The target is Cmr5, a bacterial protein associated with the CRISPR type III-B/RAMP module.

Target sequence: MENLDLKCAEVGKAIAGSSAADVGLLKKALGVLEEQGVYALFLFLKIQRKKNSEEIPSSCEDFLRQTPKDKPLLGAGDLWDGLKKLSENLDDLLFARDLLRQVFIYALYHQQAKSGE

Starting minibinder sequence: SDKEAAASMIRRALLAVKYNFLPALVSDGGRRYRRLAELLRRIGIPESDVEELRRVYRIAAEIYEAGESELPPEIRSEIYSFLKRLLEKVKS

The two are predicted to dock like this:
Amino acid sequence: MENLDLKCAEVGKAIAGSSAADVGLLKKALGVLEEQGVYALFLFLKIQRKKNSEEIPSSCEDFLRQTPKDKPLLGAGDLWDGLKKLSENLDDLLFARDLLRQVFIYALYHQQAKSGE
Amino acid sequence: SDKEAAASMIRRALLAVKYNFLPALVSDGGRRYRRLAELLRRIGIPESDVEELRRVYRIAAEIYEAGESELPPEIRSEIYSFLKRLLEKVKS
């Protein structure tokens, strides 16, 4: 049985492992997601200029393309066209937002655990 | 509308139950449940259904607070069936 909480934890841990991730960036990403939505989140993540910063939006993209296994939220092809298509179904869009929120919450927890050492 | 908002919230809860995504149901301290309960009352859904929704929320919250990441299959099936019936009542 698919468990998306565990999947979010896995993706969040991977994001936190990127050298581009830090507590400030992750908090800003959560704020963008909550206030402006999924499309804006991807824009925010893709404009970052740190080394390996592309790993974070790539992880989010791969997650949405594979999740849920039986009916992935993001279709194949161009990311931006896919995000526009996702936005045509408000229930799916809000579900994707909930999933991405949890991903970044887990990423933030992992980063904070590192920095609290 | 209240009906559309309630239906959307129920459909998202169905997705969360289907895919064992308990945080979507319970991690906000019950805010989504209380909003849904309010909407259901405003559109005339019987209080017995609202009380059953409360029971569903508390079962999910207890499982999540116990550290579990998934609903036991029987409980998941019961919750899913209830939410499907509730959705039909909201749509009618």

All structures and outcomes here come from computer prediction, not from laboratory measurement.

What does Arg11Tyr/Leu15Gln do in the binder's first helix?

Result: The pair is predicted to impair binding. Tyr11 still lies against the target's Asp91 but cannot keep arginine's salt bridge, while Gln15 puts a polar amide where leucine met the target's Phe95. Either could be responsible, and the starting sequence remains the working design.

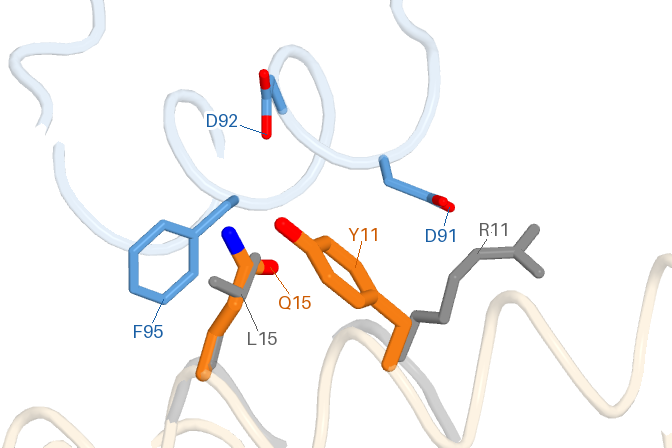
Arg11Tyr/Leu15Gln near the target's Asp91, Asp92 and Phe95, with old side chains in gray, new ones in orange and target residues in blue. Each close-up shows one of several predicted models, with close polar atoms joined by dashes; the text goes by what most predictions agree on, which may be fewer bonds.

What about Leu15Ala on its own?

Result: This mutation is predicted to be harmful. Leucine rested on the target's Phe95, whereas the shorter alanine meets Asp91 in a shifted pose. The binder's Ser8 and Arg11 lose their bonds to that aspartate, and new contacts elsewhere apparently do not compensate.

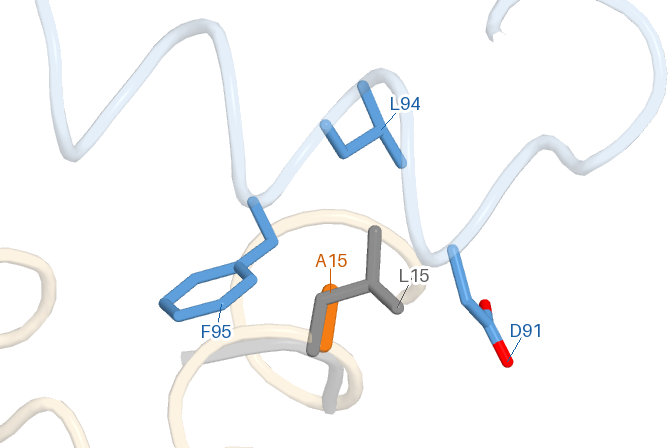
Leu15Ala near the target's Asp91, Leu94 and Phe95, with the old binder laid onto the new pose.

How does Ala16Tyr/Tyr19Phe fare?

Result: It is predicted to be very damaging. Tyr16 reaches the target's Phe95 and hydrogen-bonds to Asp98, where alanine made little contact. Phe19 keeps most of tyrosine's packing but, lacking the hydroxyl, loses the hydrogen bond to the target's Asp70. Both that loss and the added bulk at 16 are plausible causes.

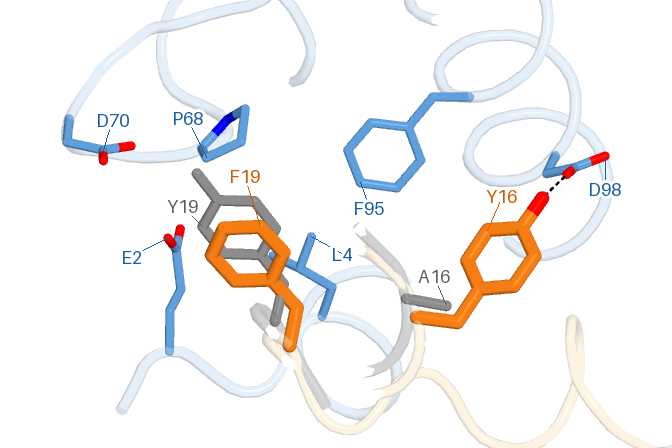
Ala16Tyr/Tyr19Phe with the target's Leu4, Pro68, Asp70, Phe95 and Asp98.

What happens with Phe21Val, in the binder's second helix?

Result: Binding is predicted to be impaired. Phenylalanine spans the target's Leu4, Asp5, Cys8, Phe95, Asp98, Leu99 and Gln102. Valine reaches only the hydrophobic Leu4, Phe95 and Leu99, so it is probably too small to fill the site.

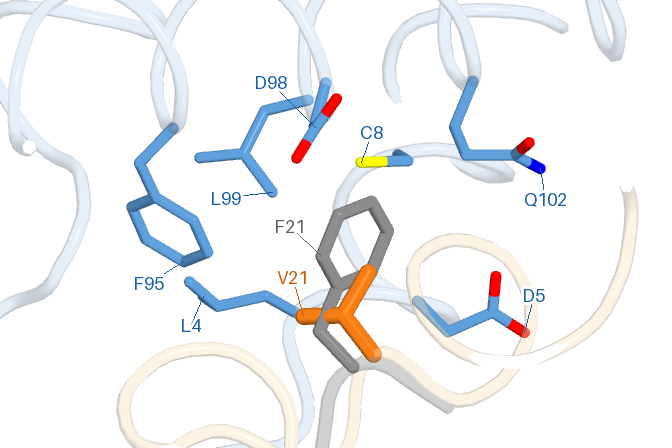
Phe21Val among the target's Leu4, Cys8, Phe95, Leu99 and Gln102.

What follows from Ser8Asn, in the first helix?

Result: The mutation is predicted to be very harmful. Serine hydrogen-bonds to the target's Asp91, but asparagine only grazes Leu90 and Asp91. Farther away, the binder's Tyr19 and Ser69 lose backbone hydrogen bonds to the target's Leu4 and Asn3, suggesting a disturbance across the interface.

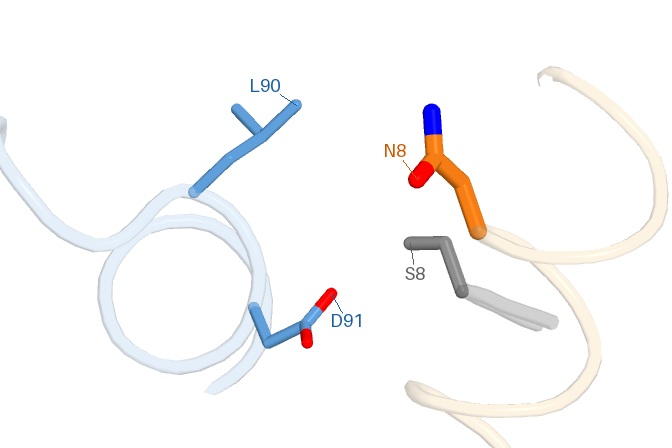
Ser8Asn beside the target's Leu90 and Asp91.

How does the binder respond to Phe21Tyr/Arg32Lys?

Result: This step is predicted to impair binding severely. The model cannot place the binder reliably, so no new contacts can be read. Tyrosine adds a hydroxyl to a ring that sat in a partly hydrophobic site, and lysine replaces a third-helix arginine that paired with the target's Asp98. Their effects cannot be separated.

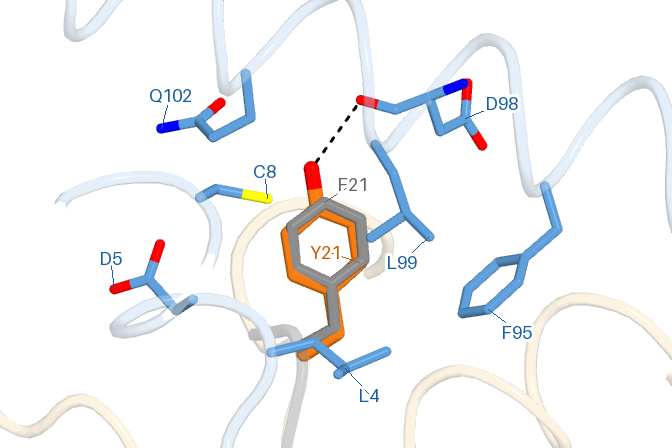
Phe21Tyr with the target's Leu4, Cys8, Phe95, Leu99 and Gln102.

And what does Phe21Ala do?

Result: It is predicted to be highly damaging. Of phenylalanine's many partners on the target, alanine keeps only Phe95. Since valine costs less, the penalty appears to grow as the side chain shrinks.

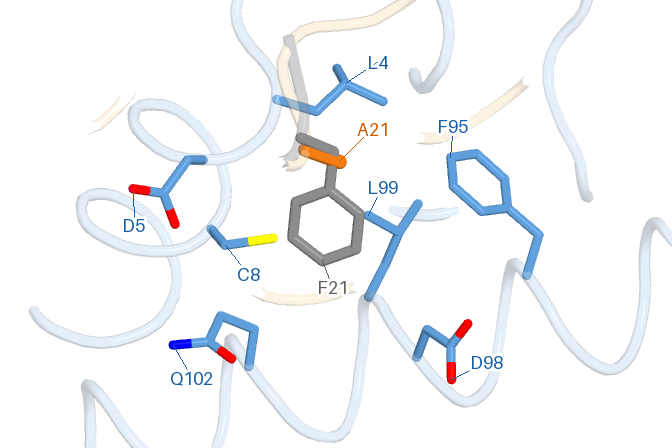
Phe21Ala among the target's Leu4, Cys8, Phe95, Leu99 and Gln102.

What is the effect of Ala16Met/Arg76Tyr?

Result: The two together are predicted to be harmful. Met16 extends to the target's Asp98, setting a nonpolar side chain against a charge, and the binder's Pro23 loses touch with the target's Gln102. Tyr76, in the fifth helix, meets the target's Met1 as arginine did. Neither mutation can be singled out, and the working design is still the starting one.

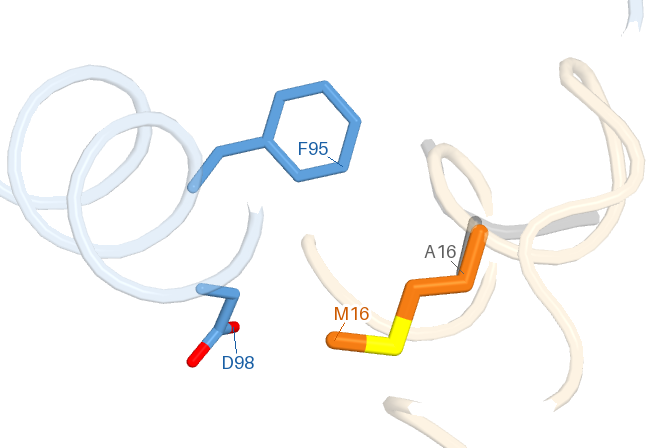
Ala16Met near the target's Phe95 and Asp98.

What does Asn20Gly do in the loop between the first two helices?

Result: It is predicted to improve binding and joins the working design. Asparagine leaned on the target's Asn3, while glycine only skims the stretch from Glu2 to Asp5. The binder's Ala24 now touches the target's Asp5, its Tyr64 hydrogen-bonds to that residue, and its Leu25 meets the target's Asp98, although a few contacts at binder positions 21 and 23 go. Glycine's backbone freedom may let the neighboring helices settle differently.

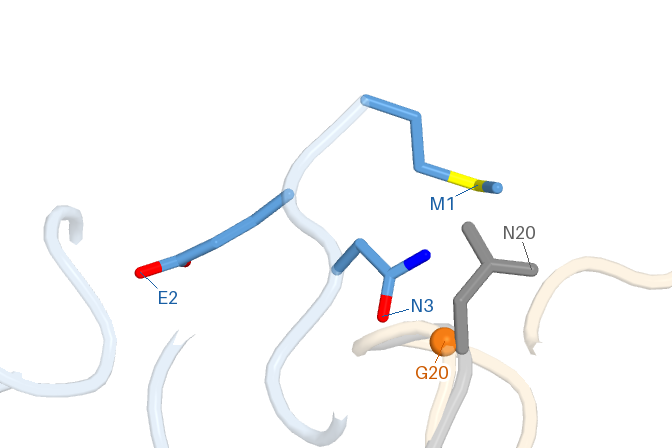
Asn20Gly beside the target's Met1, Glu2 and Asn3.

How does Leu15Lys fare on this background?

Result: It is predicted to be tolerated, with no clear gain, and is not kept. Lysine's long hydrocarbon stem preserves the contact with the target's Phe95, and its tip forms a salt bridge with Asp92. The binder's Tyr64 meanwhile lets go of the target's Asp5.

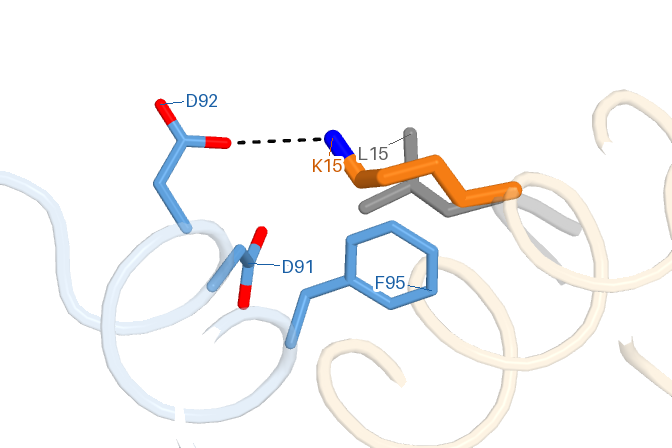
Leu15Lys with the target's Asp91, Asp92 and Phe95.

What comes of Leu25Ile, in the second helix?

Result: This mutation is predicted to be very damaging. Leucine rests against the target's Asp98, but isoleucine finds no lasting partner. The binder's Ser8, Arg12 and Tyr19 also lose bonds to the target's Asp91, Asp98 and Leu4, respectively. Isoleucine branches next to the backbone, which may alter how the helix sits.

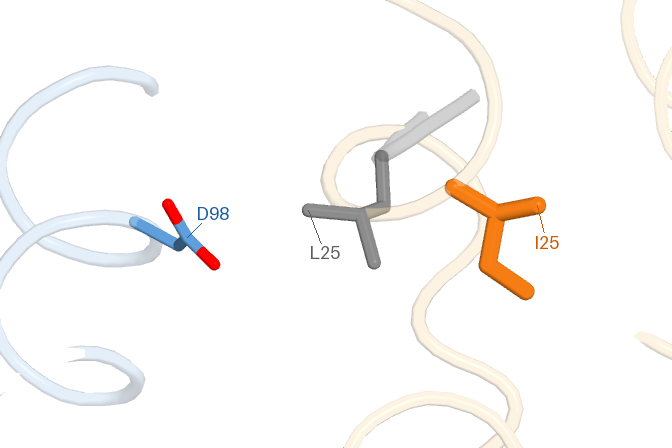
Leu25Ile near the target's Asp98.

What about Arg12Val, in the first helix?

Result: It is predicted to be advantageous and is carried forward alongside Gly20. Arginine formed a salt bridge with the target's Asp98 but also lay near the positively charged Arg97. Valine gives up both and keeps the contact with the target's Leu94. Relief from repulsion, with hydrophobic contact retained, may outweigh the lost salt bridge.

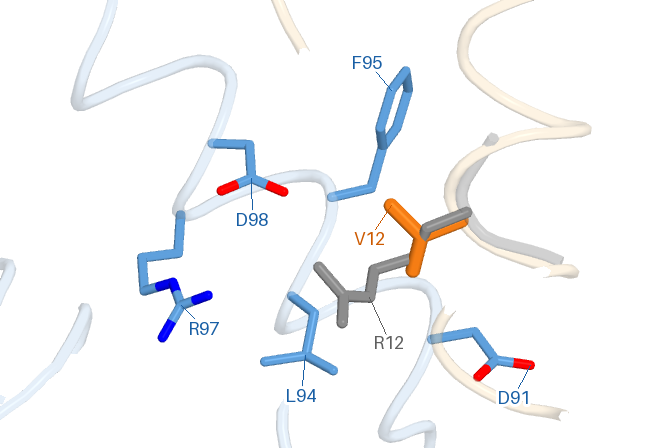
Arg12Val with the target's Leu94, Phe95, Arg97 and Asp98.

What does Leu15Lys do with Val12 in place?

Result: Now it is predicted to be very harmful. Lysine again touches the target's Phe95 and pairs with Asp92, so its own contacts do not explain the difference. Elsewhere, the binder's Gly20 gains backbone hydrogen bonds, while its Ala24, Leu25 and Glu70 lose the target's Asp5, Asp98 and Asn3. A mutation tolerated on one background can evidently be costly on another.

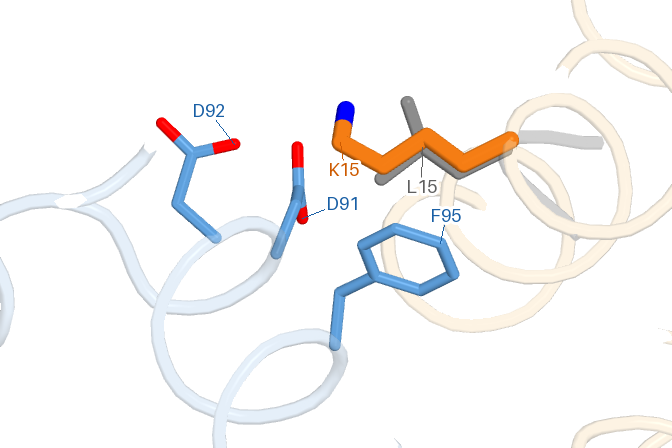
Leu15Lys on the Val12 background, with the target's Asp91, Asp92 and Phe95.

How does Arg11Glu/Phe21Ile turn out?

Result: The pair is predicted to impair binding greatly, and no trustworthy pose emerges. Glutamate puts a negative charge where arginine paired with the target's Asp91, and isoleucine removes the ring that lay against the target's Leu4 and Leu99. Either could unsettle the complex.

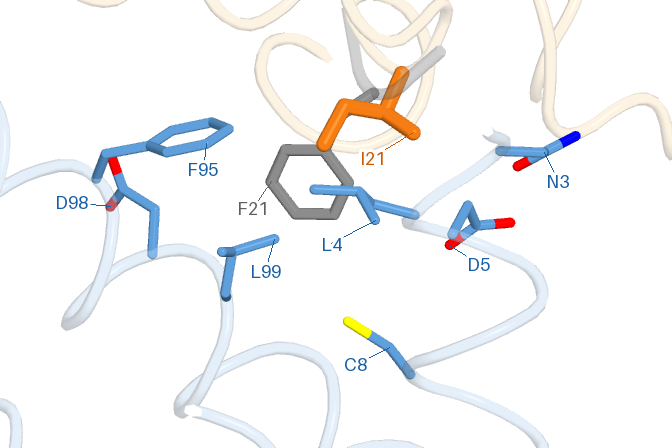
Phe21Ile near the target's Leu4, Asp5, Phe95 and Leu99, with the variant laid onto the earlier design's pose.

What happens with Ala16Gly/Ala24Val?

Result: The step is predicted to be highly damaging. Gly16, like alanine, only brushes the target's Phe95, but glycine tends to destabilize helices. Position 24 moves from the target's Asp5 to Phe95 and Asp98, and the binder's Leu25 loses Asp98. A looser first helix or a displaced second one could be the cause.

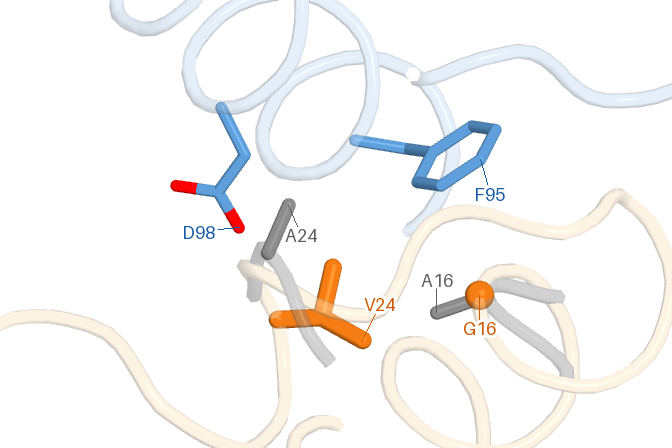
Ala16Gly/Ala24Val near the target's Phe95 and Asp98, with the old binder laid onto the new pose.

What is the outcome of Val12Thr/Leu15Phe?

Result: These mutations are predicted to be very harmful. Threonine, similar to valine in shape but polar, loses the target's Leu94 and makes only faint contact with Phe95 and Asp98. Phe15 meets the target's Phe95 as leucine did, though with more bulk. The share of each is unknown.

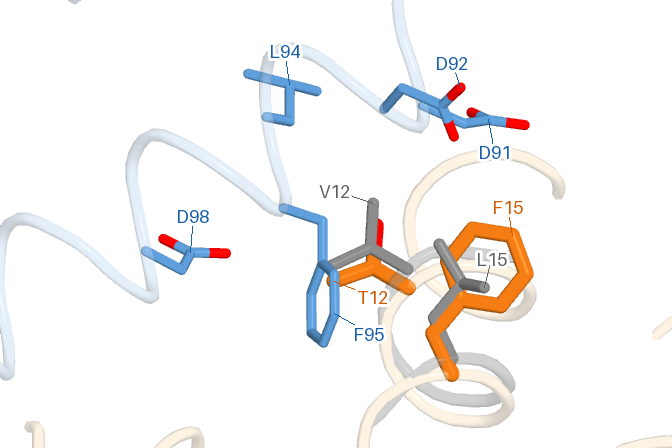
Val12Thr/Leu15Phe with the target's Leu94, Phe95 and Asp98.

What does Lys18Arg do in the first helix?

Result: It is predicted to be harmless but no clear help, so lysine stays. Both side chains form a salt bridge with the target's Asp70, suggesting that the charge matters more than the group carrying it.

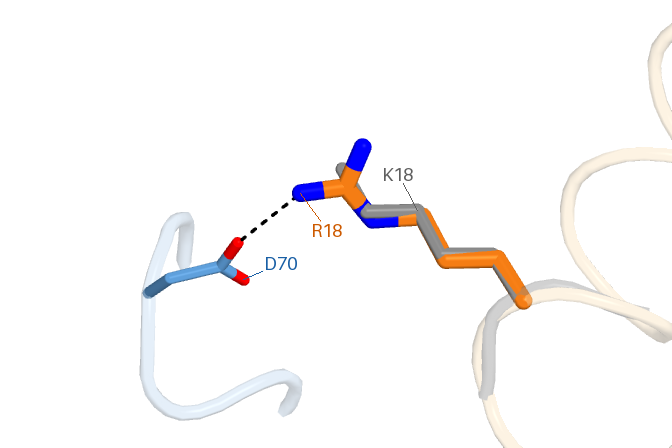
Lys18Arg beside the target's Asp70.

How does Ser8Ile/Arg76Glu fare?

Result: The pair is predicted to be helpful, and both mutations enter the working design. Ile8 trades serine's hydrogen bond with the target's Asp91 for hydrophobic contact with Leu90. Glu76, like the arginine it replaces, hardly reaches the target's Met1. The binder's Tyr64 also regains its hydrogen bond to the target's Asp5, lost when Val12 came in. The new packing is a plausible reason, but neither mutation is tested alone.

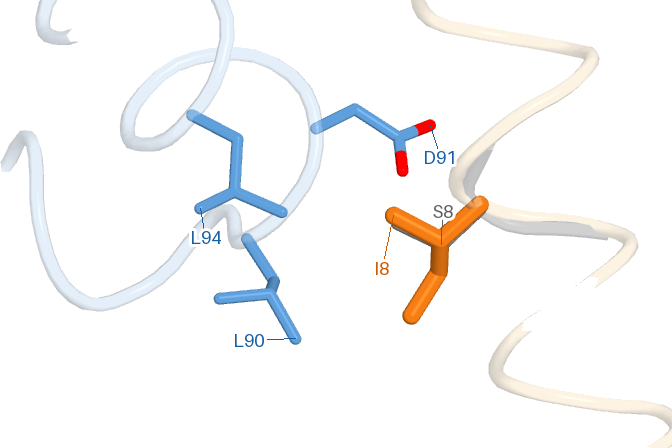
Ser8Ile with the target's Leu90, Asp91 and Leu94.

Which design is best overall?

It carries Ser8Ile/Arg12Val/Asn20Gly/Arg76Glu and is predicted to bind far better than the starting design, with a confidently modelled interface.

Final sequence: SDKEAAAIMIRVALLAVKYGFLPALVSDGGRRYRRLAELLRRIGIPESDVEELRRVYRIAAEIYEAGESELPPEIESEIYSFLKRLLEKVKS

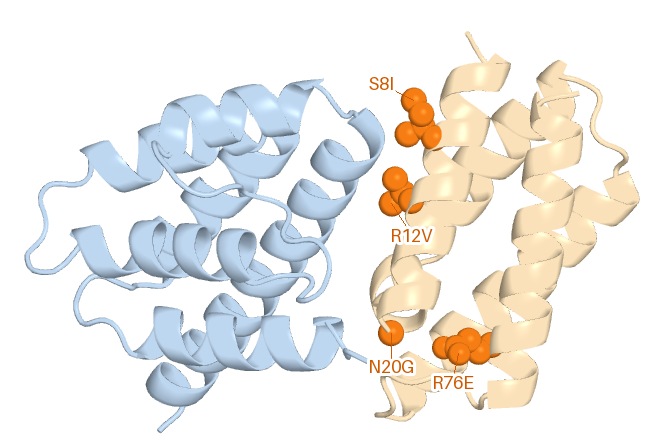
The whole final complex, with the target in pale blue, the binder in pale orange and side chains that differ from the start as orange spheres.

What does this target want from a binder?

The predictions favor a hydrophobic face on the binder's first helix: Ile8 against the target's Leu90, and Val12 and Leu15 around its Phe95. Positive charges at binder positions 11 and 18 pair with the target's Asp91 and Asp70, with lysine or arginine serving at 18. The binder's Tyr19 adds packing and hydrogen bonds to the target's Asp70 and Leu4 backbone.

They also favor glycine at binder position 20, followed by phenylalanine against the target's Leu4, Leu99 and Gln102. The binder's Ala24 and Tyr64 meet the target's Asp5, while its Leu25 and Arg32 meet Asp98.

The models argue against shrinking the binder's Phe21 or Leu15, and against asparagine at 8, arginine at 12, isoleucine at 25, or lysine at 15 alongside Val12. Replacing the binder's Arg11, Ala16, Tyr19, Ala24 or Arg32 also looks risky, though that evidence comes only from paired mutations.